Side-chain edits in a minibinder against a DUF4783 protein

The starting design is a 94-residue minibinder that lays four strands across the strands and neighboring loops of its target, a DUF4783 domain-containing protein from Bacteroidota. All structures and binding effects described here come from computation, not from experiment.

Target sequence: MTFNEQDQVKIPDGISIAFKAGNAAELSKYMNSTVGVLLLDKEDFYKKNVAEAILNDFFTTYRTRDFIIRHQGAKSDAQYAIGILKTERGDFRVYFLLKKVGSELLIHTIRIEAENGK

Starting design: MSKEEEVIFVEVFNGKASGMTLKDLKKILPSFSEKSLKKILKEIKKVKKLPVGSLEIFSLRDKNGDIYYFIFYKDKKDGNVYIGIIVEERLKNQ

This is the structural model for those sequences.
């Protein structure tokens, strides 16, 4: 089975804008009620409001300068994207998985790792 | 000298993962350690236990430091796990 372009659903621009602005509150509007978050080797499942707080602390600490989506793809009801988050304290690989919930495409997984693997 | 390197994403494999052996993975992913290949097998087994329609994503670095992304899907029709593997490669000016 191969992935098909016609199954792709566009990732909401608001997600990229929120990452670029370091705006965790805005980003949380696109999150499922429970989100898997991997942040620098720490991984767990959190309620949306807790995930927001964790990401806000990260964005504040690292001071986001830019976010660029490098790649995206789809399978069935889900989309994924891979991007680079540029901060005053280094670059991070960010990749996330969205799944359709009713009529909305919501983030179910966010993974943030240092660009050099640390 | 410290310039941003361009990257591309290349599809390494796309197909059925159910029933894959360590031998199969060594062939598809020759730049990975046996430990990492066993981890991939473990993830396939985990996804096999999930409800049909489930999707998962994770990444691993190979021996050369290249990042591979693994996207799993458990097919609703046949119950098999499918895997898409992509690699992020840096374009070098040498």
């Amino acid at each position: 089975m191969t992935f098909n372009e016609q199954d792709q659903v566009k990732i909401p621009d608001g997600i990229s804008i929120a990452f670029k602005a370091g705006n965790a509150a805005e980003l949380s509007k696109y999150m499922n009620s429970t989100v898997g978050v991997l942040l620098l080797d720490k991984e767990d499942f959190y309620k949306k409001n807790v995930a927001e707080a964790i990401l806000n602390d990260f964005f504040t600490t690292y001071r986001t300068r830019d976010f660029i989506i490098r790649h995206q793809g789809a399978k069935s009801d889900a989309q994924y994207a891979i991007g680079i988050l540029k901060t005053e304290r280094g670059d991070f690989r960010v990749y996330f998985l969205l799944k359709k919930v009713g009529s909305e495409l919501l983030i179910h997984t966010i993974r943030i790792e240092a660009e050099n693997g640390k | 000298m410290s310039k941003e390197e361009e990257v591309i994403f290349v599809e390494v494999f796309n197909g059925k993962a159910s029933g894959m052996t360590l031998k199969d993975l060594k062939k598809i992913l020759p730049s990975f350690s046996e430990k990492s290949l066993k981890k991939i097998l473990k993830e396939i087994k985990k996804v096999k236990k999930l409800p049909v329609g489930s999707l998962e994503i994770f990444s691993l670095r190979d021996k050369n430091g290249d990042i591979y992304y693994f996207i799993f899907y458990k097919d609703k029709k046949d119950g098999n796990v499918y895997i898409g593997i992509i690699v992020e490669e840096r374009l070098k000016n040498q």

Binder Leu55, Ile57, Tyr69 and Ile71 cover a largely nonpolar patch formed by target Ala78, Tyr80, Ile82, Tyr95 and Leu97, while binder Phe9 and Ile86 meet target His71. Among the polar contacts, binder Ser59 hydrogen-bonds to target Tyr95 and Glu113, and binder Arg90 forms a salt bridge with target Glu115. Each trial edits the best binder so far, called the template, and is compared with it.

Trial 1, L55A+Y69V+I71Y, is computed to be unfavorable. Binder Leu55 rests on target Ala78 and Leu97, whereas alanine only grazes the leucine. Binder Val69 keeps the packing on target Ile82 and Tyr95 but loses the hydrogen bond to Arg93. The pose shifts, and the new binder Tyr71 hydrogen-bonds to the backbone of target Lys75. The gains apparently do not make up for the losses, and the starting design remains the template.

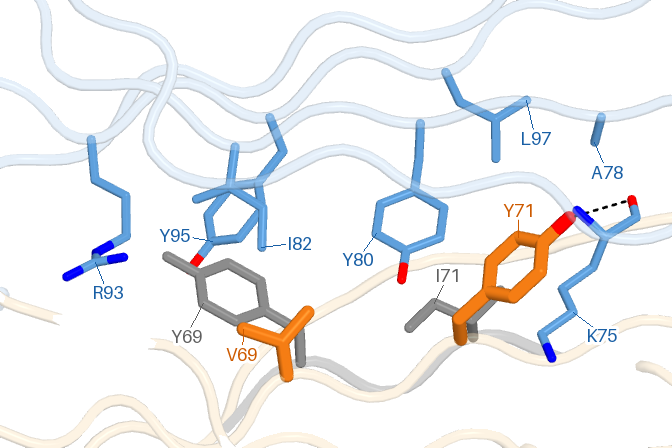
I71Y and Y69V, with old side chains in gray and new ones in orange, near target Lys75, Tyr80, Ile82 and Tyr95 in blue. Dashes in these pictures mark polar contacts in a single prediction; the discussion ignores those that don't recur across predictions.

Trial 2 makes E4W+I57V and is computed to be strongly unfavorable. In the template, binder Glu4 lies in a loop without lasting target contact, and Ile57 touches target Tyr80, Tyr95 and Leu97. The variant cannot be placed reliably on the target, so there are no new contacts to show which edit is responsible.

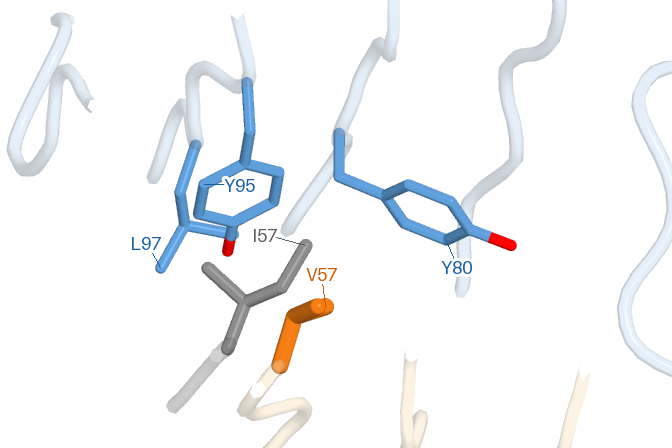
I57V beside target Tyr80, Tyr95 and Leu97.

For F9L+L55D, trial 3, the computed effect is also very unfavorable. Binder Phe9 normally lies against target Arg70, His71 and Ile82, and leucine offers them less surface. Aspartate at binder position 55 would bring a charge up to target Ala78 and Leu97. Shedding water from a carboxylate is costly, though without a dependable pose this explanation is only an inference.

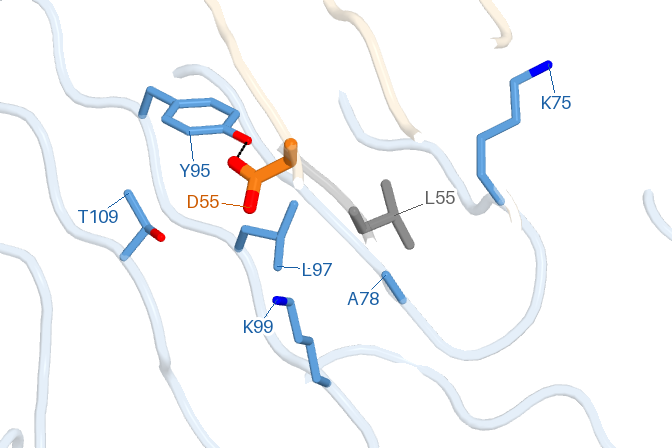
L55D with target Ala78, Leu97 and Lys99.

Trial 4 combines R61T+I67L+Y69L, which is computed to be highly unfavorable and leaves the binding mode uncertain. Threonine removes a positive charge near target Arg93, but may be too short to reach the backbone of target Glu115 as binder Arg61 does. The other two edits alter side chains that touch target Arg93, and leucine cannot supply the hydrogen bond made by binder Tyr69.

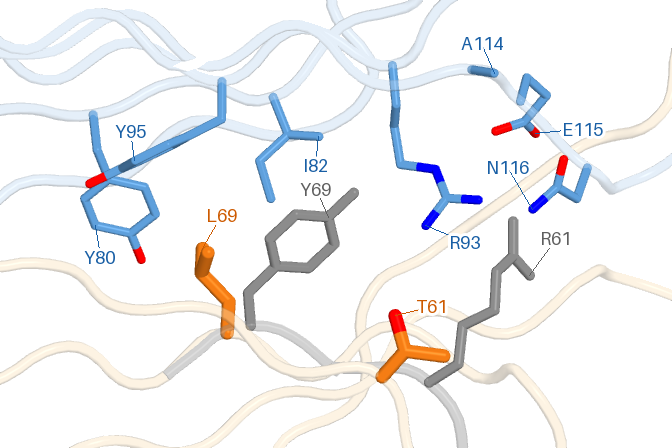
Y69L and R61T near target Ile82, Arg93, Tyr95 and Glu115.

In trial 5, F58M+I67L+I86Y is computed to be unfavorable by a wide margin. Binder Phe58 only brushes target Tyr95 and Arg111, while binder Ile67 and Ile86 rest on target Arg93 and His71, respectively. Tyrosine may be too bulky at position 86, but no trustworthy pose emerges to confirm this.

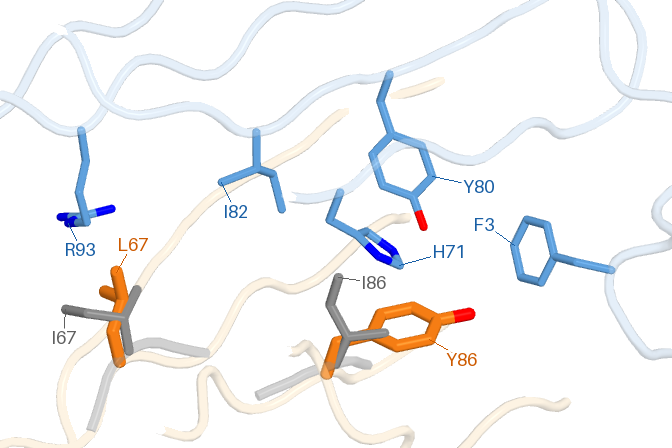
I86Y and I67L, overlaid on the template's pose, with target His71, Tyr80, Ile82 and Arg93.

Trial 6 makes E4D+I57A+V87K and is computed to be favorable. Binder positions 4 and 87 have no stable target contact before or after. Binder Ala57 gives up target Tyr80 but keeps Tyr95 and Leu97. Elsewhere, binder Ser59 gains a backbone hydrogen bond to target Tyr95, binder Tyr73 reaches target Ala78, and binder Ile86 reaches target Tyr80. A methyl group at position 57 may let the strands settle closer. Smaller is not automatically better, however, since the intermediate valine belongs to an unfavorable pair in trial 2, and neither trial isolates the position. All three edits enter the template.

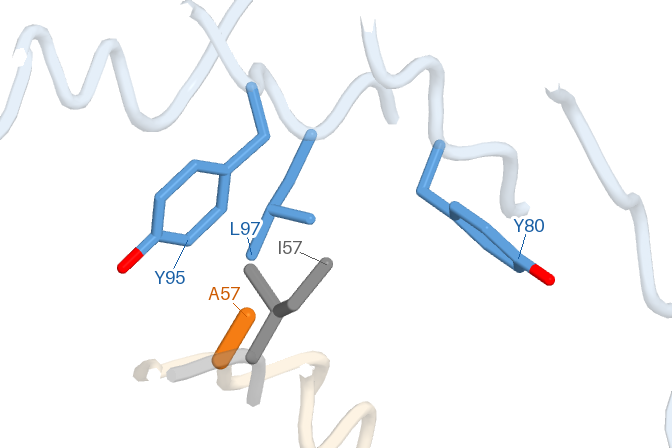
I57A against target Tyr80, Tyr95 and Leu97.

With F58Y+Y69W+D75Q, trial 7 is computed to be strongly unfavorable. Binder Phe58 and Asp75 make only glancing contacts, whereas Tyr69 fits against target Ile82 and Tyr95 and hydrogen-bonds to Arg93. Tryptophan, larger and without the hydroxyl, is therefore a plausible cause, although the variant's placement is unresolved.

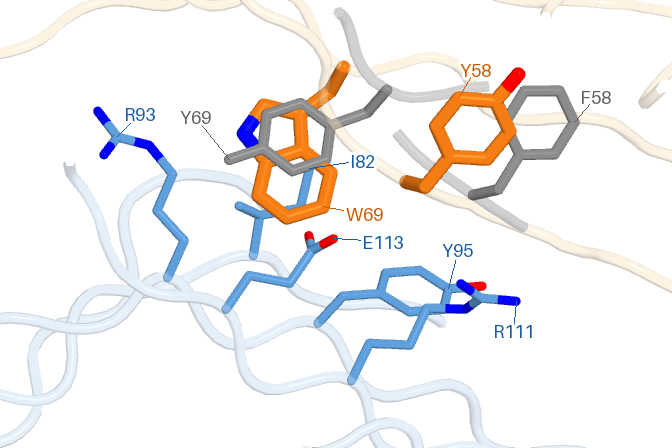
Y69W and F58Y with target Ile82, Arg93, Tyr95 and Arg111.

Trial 8, I67L+Y73I, has a large unfavorable computed effect. In this template, binder Tyr73 spans target Phe3, Lys75 and Ala78, a reach that isoleucine probably cannot match. Leucine at binder position 67 also changes the branching next to target Arg93. No reliable complex is available to separate the two effects.

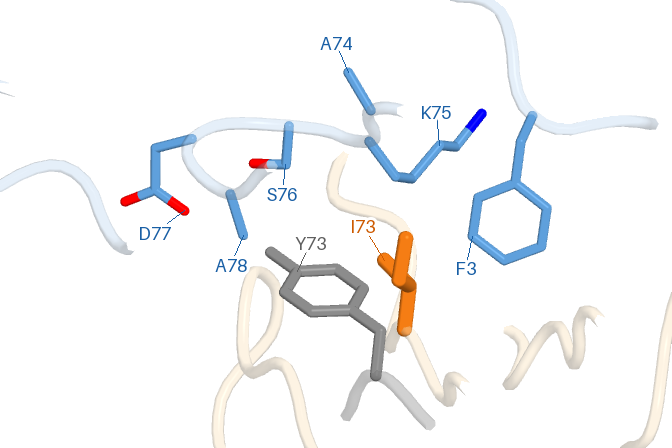
Y73I near target Phe3, Lys75, Ser76 and Ala78.

The pair I71V+D75M in trial 9 is computed to be very unfavorable. Binder Ile71 touches the rings of target Phe3 and Tyr80, and valine could leave a gap there. Methionine removes a negative charge near target Lys75. Either loss might matter, but the model finds no convincing arrangement for the variant.

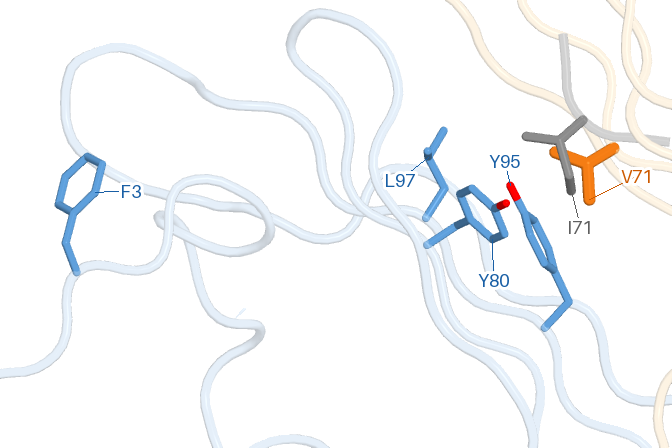
I71V with target Phe3, Tyr80, Tyr95 and Leu97.

Trial 10 introduces S59K+I67V+I86R, computed to be highly unfavorable. Binder Ser59 sits close against target Tyr95 and hydrogen-bonds to both it and target Glu113. Lysine could in principle pair with the glutamate, but is probably too long for this spot. The other edits trim the side chain on target Arg93 and put a charge beside target His71 and Tyr80. The resulting pose is uncertain.

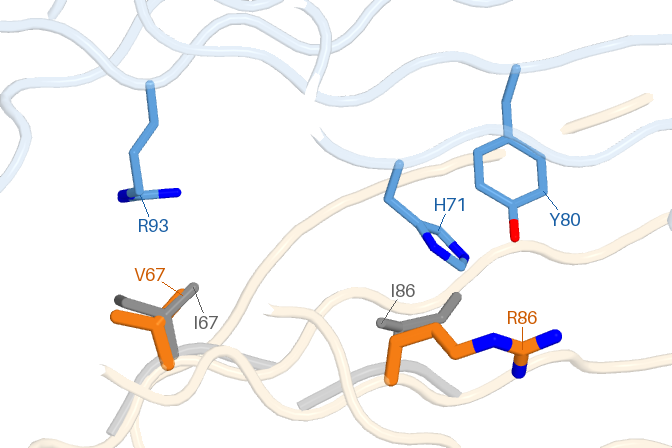
I86R and I67V, overlaid on the template's pose, with target His71, Tyr80 and Arg93.

In trial 11, K16I+G84N is computed to be favorable. Binder Gly84 scarcely reaches target Phe3, but asparagine packs against both Phe3 and Tyr80 of the target and hydrogen-bonds to the tyrosine. Nearby, binder Ile86 trades target Tyr80 for Ile82. A compact amide seems to fill spare room while giving the tyrosine a polar partner. Binder position 16 has no persistent target contact either way, yet isoleucine may stabilize its strand, so the credit belongs to the pair. Both edits are carried forward.

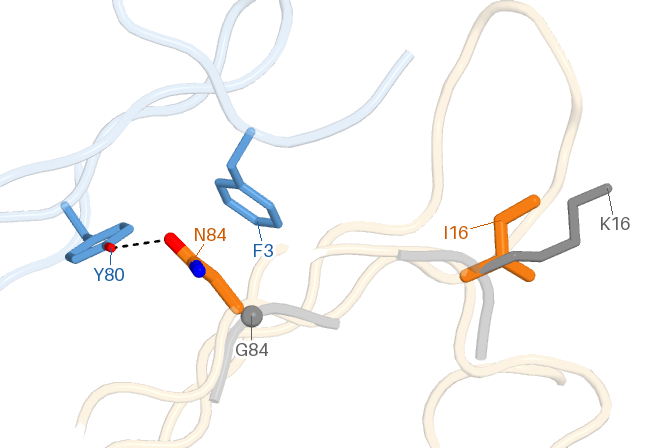
G84N and K16I, shown with target Phe3 and Tyr80.

Trial 12, F9D+S59R, is computed to be strongly unfavorable and yields no dependable pose. Binder Ser59 now hydrogen-bonds to target Arg93 and Glu113, so arginine would bring both bulk and a like charge toward that Arg93. Aspartate at binder position 9 might attract target Arg70, but it sacrifices the ring that also covers target His71 and Ile82.

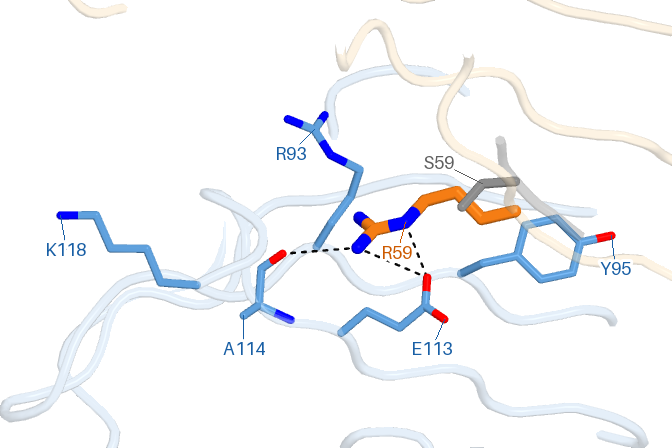
S59R beside target Arg93, Tyr95 and Glu113.

For L55M+E56L+N84F, trial 13, the computed effect is very unfavorable. Binder Met55 retains target Ala78 and Leu97 and adds Lys99, while binder position 56 only skims target Leu97 in either form. Binder Phe84 still touches target Tyr80, but loses the hydrogen bond to it and the packing on target Phe3. Binder Asn14 also lets go of that Phe3, and binder Ser59 loses its bond to target Arg93. Added nonpolar contact seems a poor exchange for these interactions, which supports a role for the amide at position 84 without proving it.

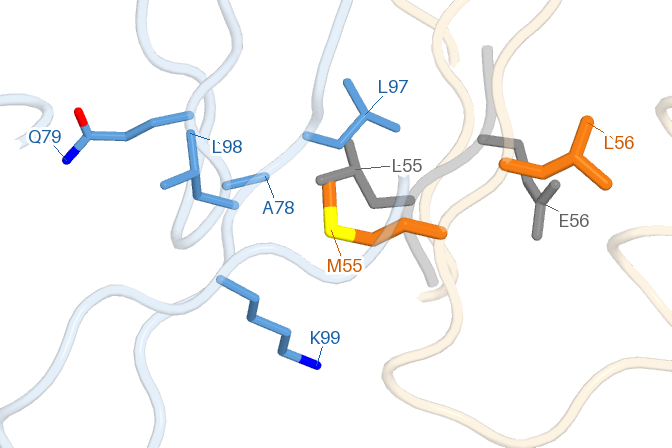
L55M and E56L near target Ala78, Leu97 and Lys99.

Trial 14 applies F58M+I67L+I86Y, the edits of trial 5, to the current template, and the set is again computed to be highly unfavorable. Binder Ile86 now sits against target His71 and Ile82, where a tyrosine could be crowded. The placement is once more unresolved, so the edits adopted in between do not rescue this combination.

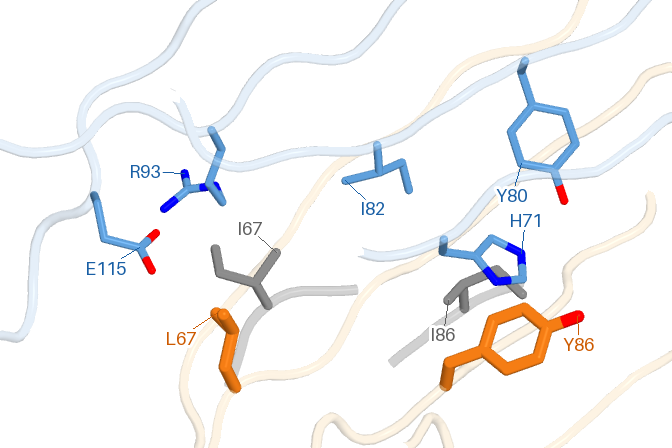
I86Y and I67L with target His71, Ile82 and Arg93.

Trial 15 makes Y82E+I83L, computed to be unfavorable by a large margin. Binder Tyr82 lies against target Met1, Thr2 and Lys75, while binder Ile83 hardly meets target Phe3. Glutamate could complement the lysine's charge, but would offer far less packing surface than the ring. That reading is tentative because the variant has no well-defined pose.

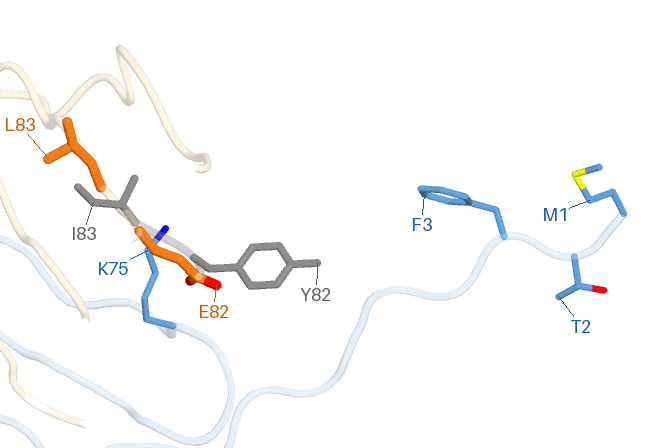
Y82E and I83L beside target Met1, Thr2, Phe3 and Lys75.

With F9L+L55F+F58T, trial 16 is computed to be strongly unfavorable. Binder position 9 loses its ring next to target His71, and position 55 gains one where leucine already fits target Ala78 and Leu97. Threonine replaces a side chain with little target contact. A gap at one site and crowding at another are possible, but no reliable structure shows them.

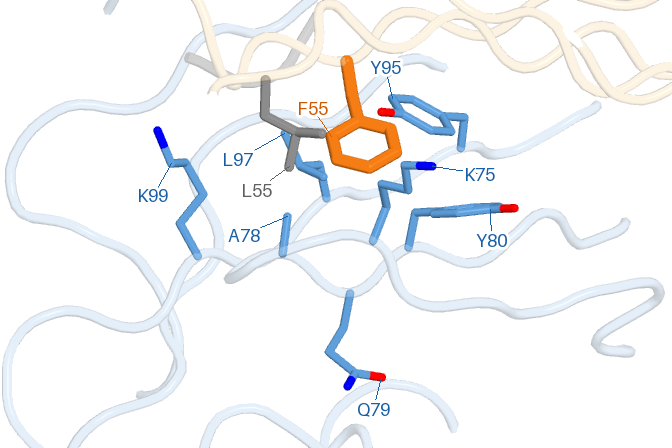
L55F among target Ala78, Tyr80, Leu97 and Lys99.

In trial 17, E5R+F13P+Y73I is computed to be very unfavorable. Binder Tyr73 packs along target Lys75, Ser76 and Ala78 and hydrogen-bonds to Asp77, whereas isoleucine merely grazes the serine. Binder Arg5 now meets the like charge of target Arg70. Binder Pro13 has no lasting target contact but may distort its strand, and neighboring Asn14 loses its hold on target Phe3. The pose shifts, and the contacts gained elsewhere evidently do not compensate.

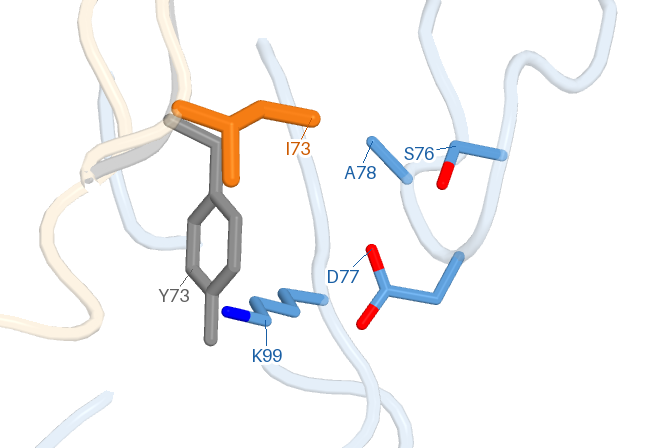
Y73I, with the old binder overlaid on the new pose, near target Ser76, Asp77 and Ala78.

The best design is the template from trial 11, carrying E4D+K16I+I57A+G84N+V87K. It is computed to be far more favorable than the start, and its interface is predicted with confidence.

Final design: MSKDEEVIFVEVFNGIASGMTLKDLKKILPSFSEKSLKKILKEIKKVKKLPVGSLEAFSLRDKNGDIYYFIFYKDKKDGNVYINIIKEERLKNQ

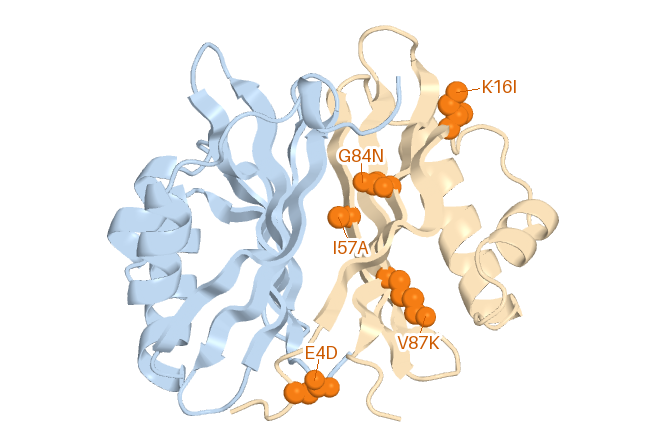
The whole final complex, with the target in pale blue, the binder in pale orange and side chains that differ from the start as orange spheres.

For this target, the predictions favor a closely fitting sheet with compact side chains at key sites: binder Ala57 on target Tyr95 and Leu97, binder Ser59 bonded to target Arg93, Tyr95 and Glu113, and binder Asn84 against target Phe3 and Tyr80. Around them, they favor keeping aromatic rings at binder positions 9, 69, 73 and 82, leucine at 55, and isoleucine at 67, 71 and 86. At the edges, binder Asp75, Lys76 and Arg90 pair with target Lys75, Asp77 and Glu115, respectively.

The predictions argue against charges at the nonpolar packing sites, long basic side chains at binder position 59, added aromatic bulk at 55, 69, 84 or 86, and removal of the rings that pack against the target. Because every trial combines edits, these preferences are inferences about a pattern rather than proven effects of single residues.